Substitutions in an antibody Fv against a bacterial 4Fe-4S Mo/W bis-MGD-type domain-containing protein

The target, a bacterial 4Fe-4S Mo/W bis-MGD-type domain-containing protein (residues unprefixed): MKQLIARALCRFGWLRYDLIVLPIAQHPGKTPVPPGELWLVIDSGVNKWACMSCPGGCGVQISLSLNPNRRPRWSVDTDFWGRPTIFPSVHQHRACACHFWVKNGLIEWCR

The starting Fv (heavy chain H: and light chain L:, each numbered sequentially): VH: QVQLVQSGAEVKKPGASVKVSCKASGYTSTTDSIHWVRQAPGQGLEWMGRIIIKGPDEKYAPRLQDRVTMTRDTSTSTVYMELSSLRSEDTAVYYCARYQWRDPPQLYWGQGTTVTVSS VL: DVVMTQSPLSLPVTLGQPASISCKSSQSLVDSYGNTYLNWFQQRPGQSPRRLIYEASNRASGVPDRFSGSGSGTDFTLKISRVEAEDVGVYYCMQYYQASRTFGQGTRLEIK

However plausible they seem, all structures and binding effects here were computed, not measured.

Trial 1. The first substitution was I to D at position H:52, in CDR-H2, where the isoleucine rested against the target's W109. It was predicted to diminish binding greatly, and the starting design remained the parent sequence. The variant could not be placed reliably on the target. A short, charged aspartate was probably a poor substitute for a nonpolar side chain against the tryptophan ring.

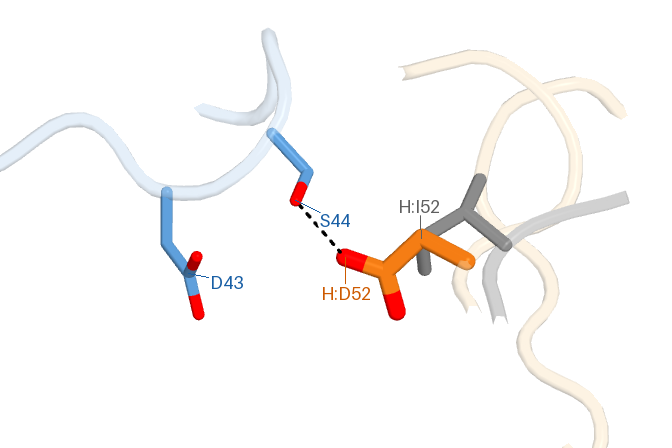
I to D at H:52, with the parent overlaid on the variant's pose, the old side chain in gray, the new one in orange and target D43 and S44 in blue. The close-ups each come from a single predicted structure, whose polar contacts are dashed; the text goes by what most predictions agree on, which may be fewer bonds.

Trial 2. In the same loop, G to E at position H:55 replaced a glycine that only grazed W109. The modelled interface deteriorated sharply, and the glycine stayed. No trustworthy binding arrangement emerged. The loop may need a backbone conformation that glycine adopts easily, or there may be no room for a charged side chain beside W109.

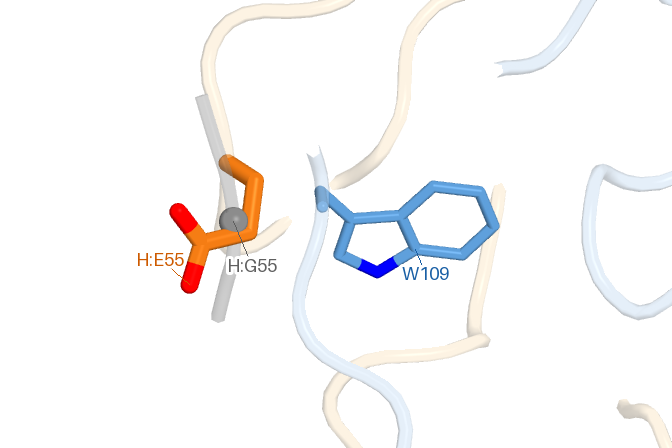
G to E at H:55, shown with target W109.

Trial 3. Two substitutions came together: Y to N at position H:99, in CDR-H3, and A to Q at position L:99, in CDR-L3. The tyrosine lay against G57, and the alanine made a backbone-to-backbone hydrogen bond with A95. Predicted binding was essentially unchanged, and neither was kept. H:N99 merely brushed G56 and G57, while L:Q99 retained the bond to A95, which did not involve its side chain. Elsewhere, H:K59 lost its hydrogen bond to the A97 backbone and H:D103 its contact with P34. The tyrosine ring seemed dispensable, although opposing effects could have cancelled.

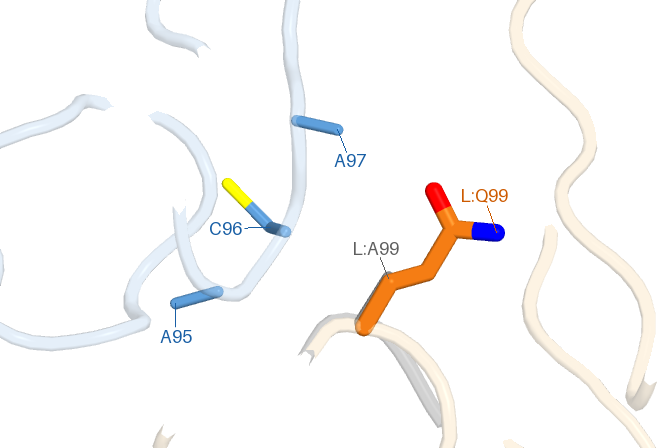
A to Q at L:99, shown with target A95, C96 and A97.

Trial 4. R to A at position H:102 shortened a CDR-H3 residue that had only marginal contact with P35. This was predicted to boost binding, and the variant became the parent sequence. The alanine's contact with P35 was just as faint, but other contacts shifted. H:S33 gained a hydrogen bond to the G56 backbone, H:W101 reached I107, and L:Y96 reached A95. Meanwhile, H:W101 left M52, H:D103 left P34, and H:K59 lost its bond to A97. The local contact did not explain the gain; removing a long, charged side chain perhaps let the loop settle more favorably.

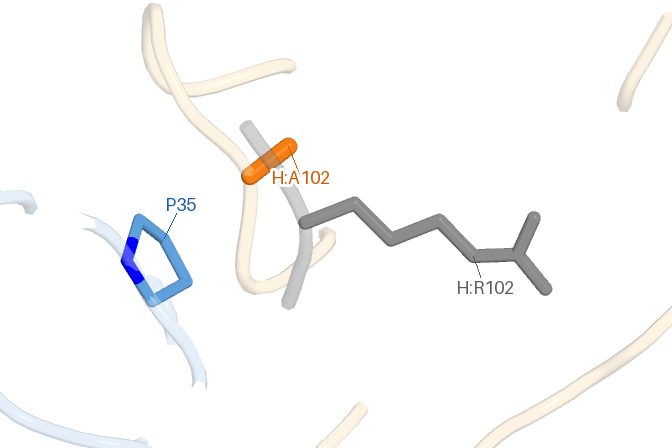
R to A at H:102, shown with target P35.

Trial 5. D to E at position H:57, in CDR-H2, was combined with A to Y at position L:99. In the new parent sequence, the aspartate skimmed A97, C98, H99 and C110, and the alanine lightly touched A95 and A97. The pair was expected neither to help nor to hurt, and was not carried forward. H:E57 remained loosely engaged, whereas L:Y99 packed against A97. Contacts also appeared between H:P56 and R111, L:Y33 and S63, and L:N35 and V60, with no evident benefit. Having accepted both glutamine and tyrosine, L:99 probably had room to spare.

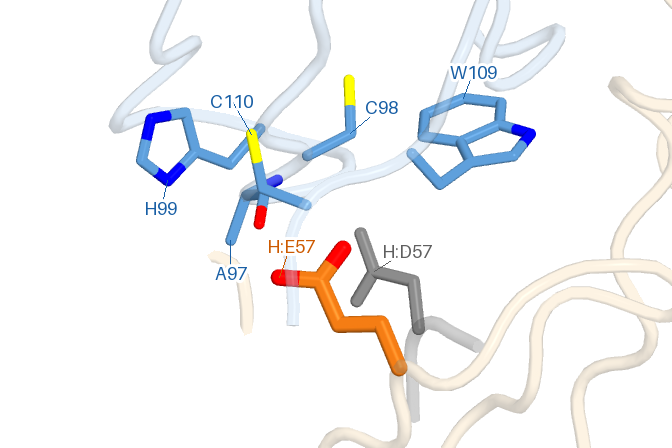
D to E at H:57, shown with target A97, C98, H99, W109 and C110.

Trial 6. Y to N at position H:99 returned, now alongside W to Y at position H:101. H:Y99 rested on G57. H:W101, also in CDR-H3, sat among L19, P35, C54, P55 and I107, hydrogen-bonding to the S53 side chain and the backbone of S53 and C54. Together the substitutions were expected to hurt badly, and both were discarded. The resulting complex was too uncertain to read contacts from. Because H:N99 had been tolerated in trial 3, loss of the tryptophan was the likelier cause, though this trial did not isolate it.

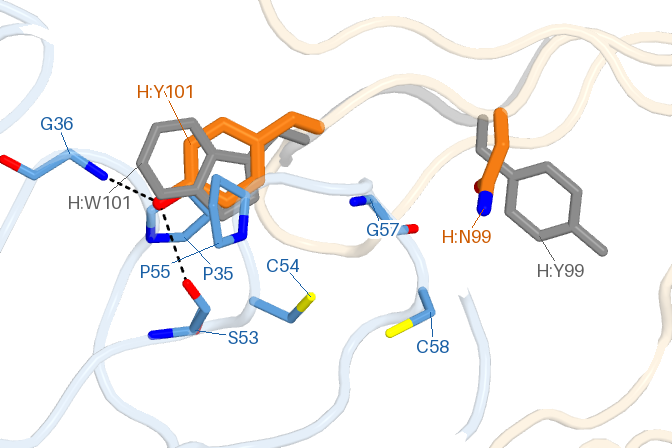
Y to N at H:99 and W to Y at H:101, shown with target residues including P35, S53, C54, P55 and G57.

Trial 7. I to M at position H:52 was paired with Y to E at position L:97, in CDR-L3. The isoleucine contacted W109, and the tyrosine both lay against R94 and hydrogen-bonded to it. The modelled interface deteriorated severely, so the parent sequence stood. No dependable pose was found. Glutamate could in principle pair with R94, but it lacks the flat ring that an arginine can lie along. Methionine, though nonpolar, is more flexible than isoleucine and differently shaped. Either change, or both, could have been responsible.

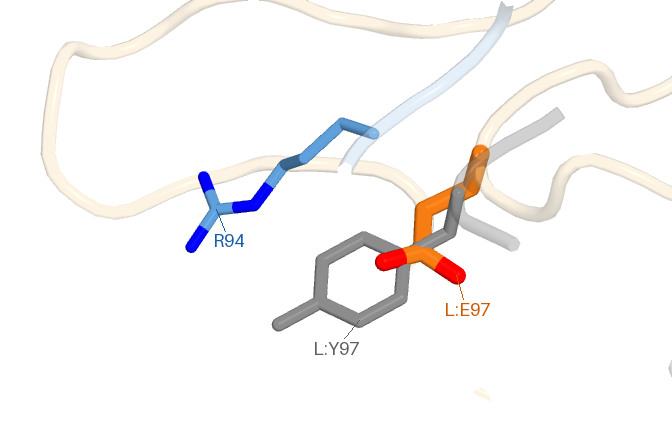
Y to E at L:97, shown with target R94.

Trial 8. W to V at position H:101 changed only the tryptophan that spanned L19, P35, P55 and I107 and bonded to S53 and C54. Valine was predicted to diminish binding drastically and was not kept. The antibody's placement became uncertain. Hydrophobic character alone was apparently insufficient, since valine has neither the reach of the indole ring nor a side-chain hydrogen-bond donor.

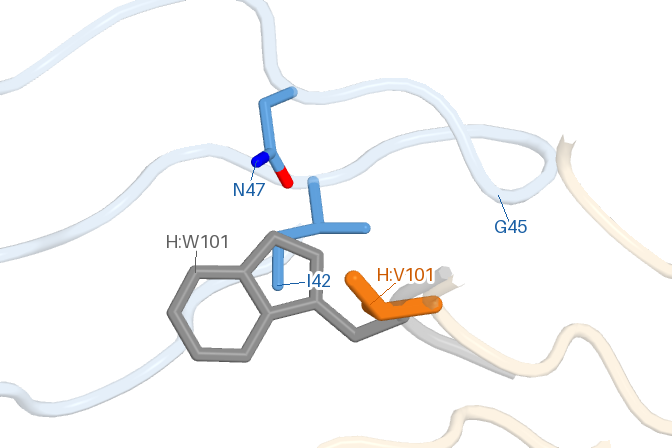
W to V at H:101, with the parent overlaid on the variant's pose and target I42, G45 and N47 drawn.

Trial 9. In CDR-L1, N to Q at position L:35 lengthened a residue that just reached V60 and Q61. The modelled interface held about level, and the asparagine was retained. The glutamine packed against V60 and hydrogen-bonded to the Q61 backbone. In addition, H:R50 and H:D57 gained bonds to the backbones of A97 and H99, respectively, and L:R101 settled against A95. The added contacts did not account for the flat result, though new hydrogen bonds often do little more than replace bonds to water.

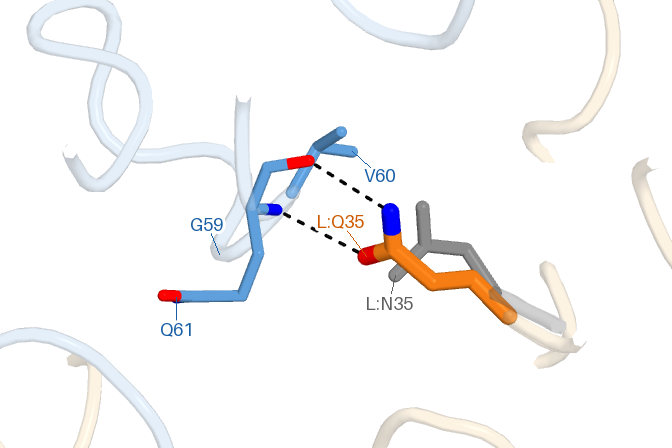
N to Q at L:35, shown with target G59, V60 and Q61.

Trial 10. W to N at position H:101 put a small amide where the indole had bonded to S53 and C54 and touched L19, P35, P55 and I107. This was expected to hurt greatly, and the tryptophan stayed. No reliable contacts could be assigned. Asparagine can donate hydrogen bonds, but it was probably too short and polar to fill the same site.

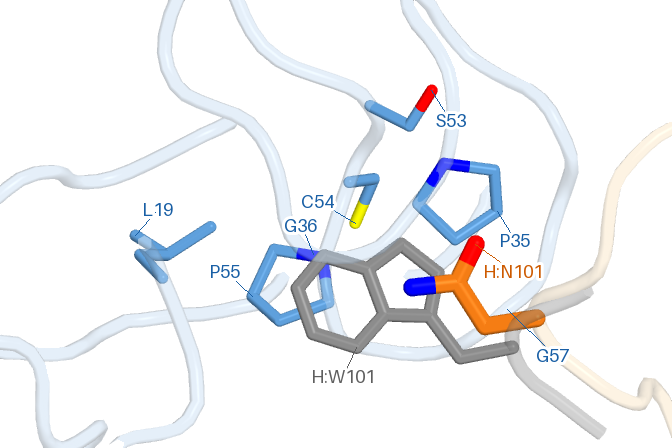
W to N at H:101, shown with target residues including L19, P35, S53, C54 and P55.

Trial 11. R to Y at position H:50 replaced a CDR-H2 arginine that hydrogen-bonded to the C96 backbone. Predicted binding was much diminished, leaving the parent sequence in place. The model gave no convincing complex. Arginine's long, flexible side chain ends in donors well suited to backbone carbonyls, and a rigid tyrosine may have missed that partner or crowded its neighbors.

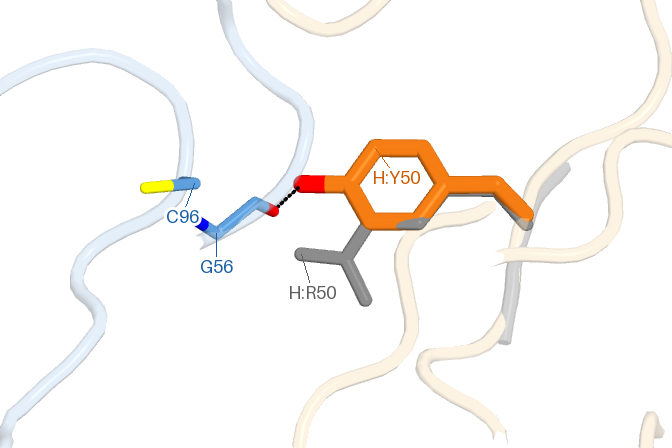
R to Y at H:50, with the parent overlaid on the variant's pose and target G56 and C96 drawn.

Trial 12. W to F at position H:101 offered a different aromatic ring to the site formed by L19, P35, S53, C54, P55 and I107. A steep deterioration of the modelled interface followed, and the substitution was dropped. The binding geometry could not be established. Phenylalanine is smaller than tryptophan and lacks its ring NH. Taken with the tyrosine, valine and asparagine variants, this suggested that the site favored the indole's particular combination of a broad surface and a well-placed donor.

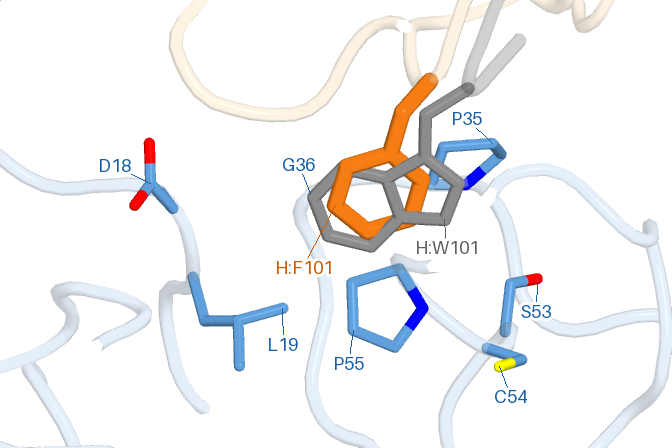
W to F at H:101, shown with target residues including D18, L19, P35, S53, C54 and P55.

Trial 13. D to N at position H:103, in CDR-H3, accompanied R to W at position L:101, in CDR-L3. The aspartate lay against P35, and the arginine hydrogen-bonded to the A95 backbone. The modelled interface improved, and both substitutions entered the parent sequence. H:N103 now rested on P34, while L:W101 kept a bond to the A95 backbone and packed against C58 and A95. H:T31 gained contact with I107, and H:H35 and H:R50 bonded to the backbones of G57 and G56, respectively. The contacts gained in trial 4 disappeared. Tryptophan may have added useful nonpolar surface, and the neutral asparagine may have suited the prolines better, but neither substitution was tested alone.

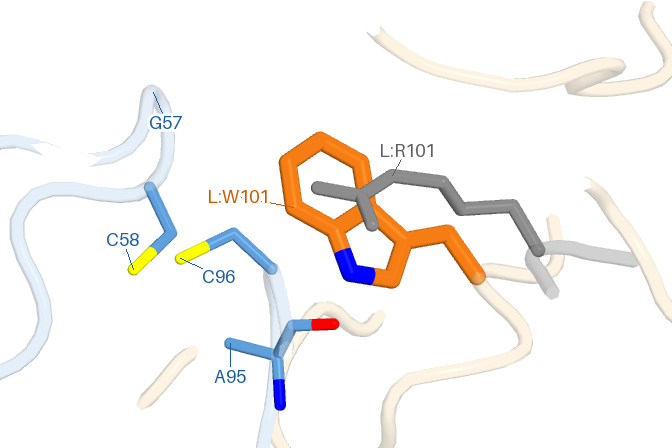
R to W at L:101, shown with target G57, C58, A95 and C96.

Trial 14. T to S at position H:30 removed a methyl group from a CDR-H1 residue that hydrogen-bonded to D18 and, through its own backbone, to W109. Little change in binding was predicted, and the threonine was kept. Serine preserved both interactions, suggesting that the methyl group contributed little.

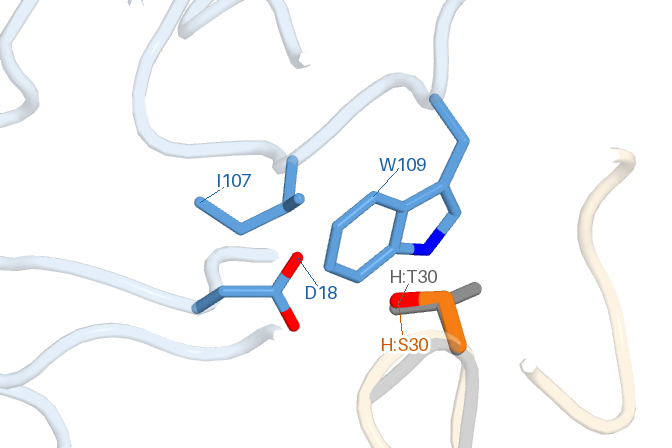
T to S at H:30, shown with target D18, I107 and W109.

The best design overall came from trial 13 and carried R to A at position H:102, D to N at position H:103 and R to W at position L:101. Together these were predicted to boost binding greatly over the starting Fv, and the interface was modelled with confidence.

The final sequence: VH: QVQLVQSGAEVKKPGASVKVSCKASGYTSTTDSIHWVRQAPGQGLEWMGRIIIKGPDEKYAPRLQDRVTMTRDTSTSTVYMELSSLRSEDTAVYYCARYQWANPPQLYWGQGTTVTVSS VL: DVVMTQSPLSLPVTLGQPASISCKSSQSLVDSYGNTYLNWFQQRPGQSPRRLIYEASNRASGVPDRFSGSGSGTDFTLKISRVEAEDVGVYYCMQYYQASWTFGQGTRLEIK

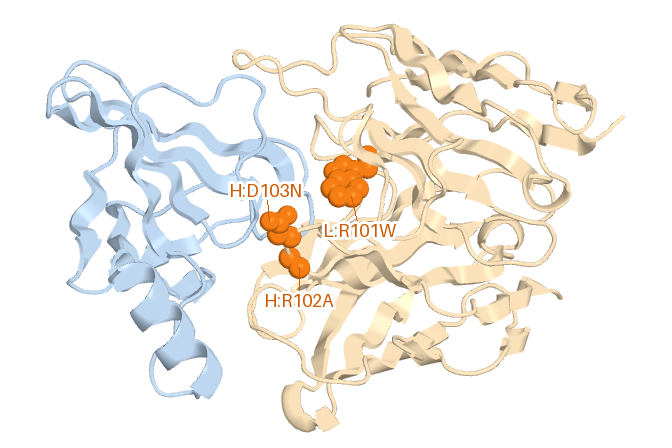
The whole final complex, with the target in pale blue, the binder in pale orange and the side chains that differ from the start as orange spheres.

Against this target, the predictions most clearly favored tryptophan at H:101, packed among L19, P35 and P55 and hydrogen-bonded to S53 and C54. In CDR-H2 they favored arginine at H:50 to engage the target backbone, nonpolar isoleucine at H:52 against W109, and glycine at H:55. Tyrosine at L:97, against R94, also looked worth keeping, though it was changed only as part of a pair. Predicted gains came from a small alanine at H:102, and from neutral asparagine at H:103 together with tryptophan at L:101. The changes tried at H:30, H:57, H:99, L:35 and L:99 were tolerated without benefit, even when they added contacts. The predictions argued against smaller side chains at H:101, acidic residues at H:52 or H:55, and tyrosine at H:50.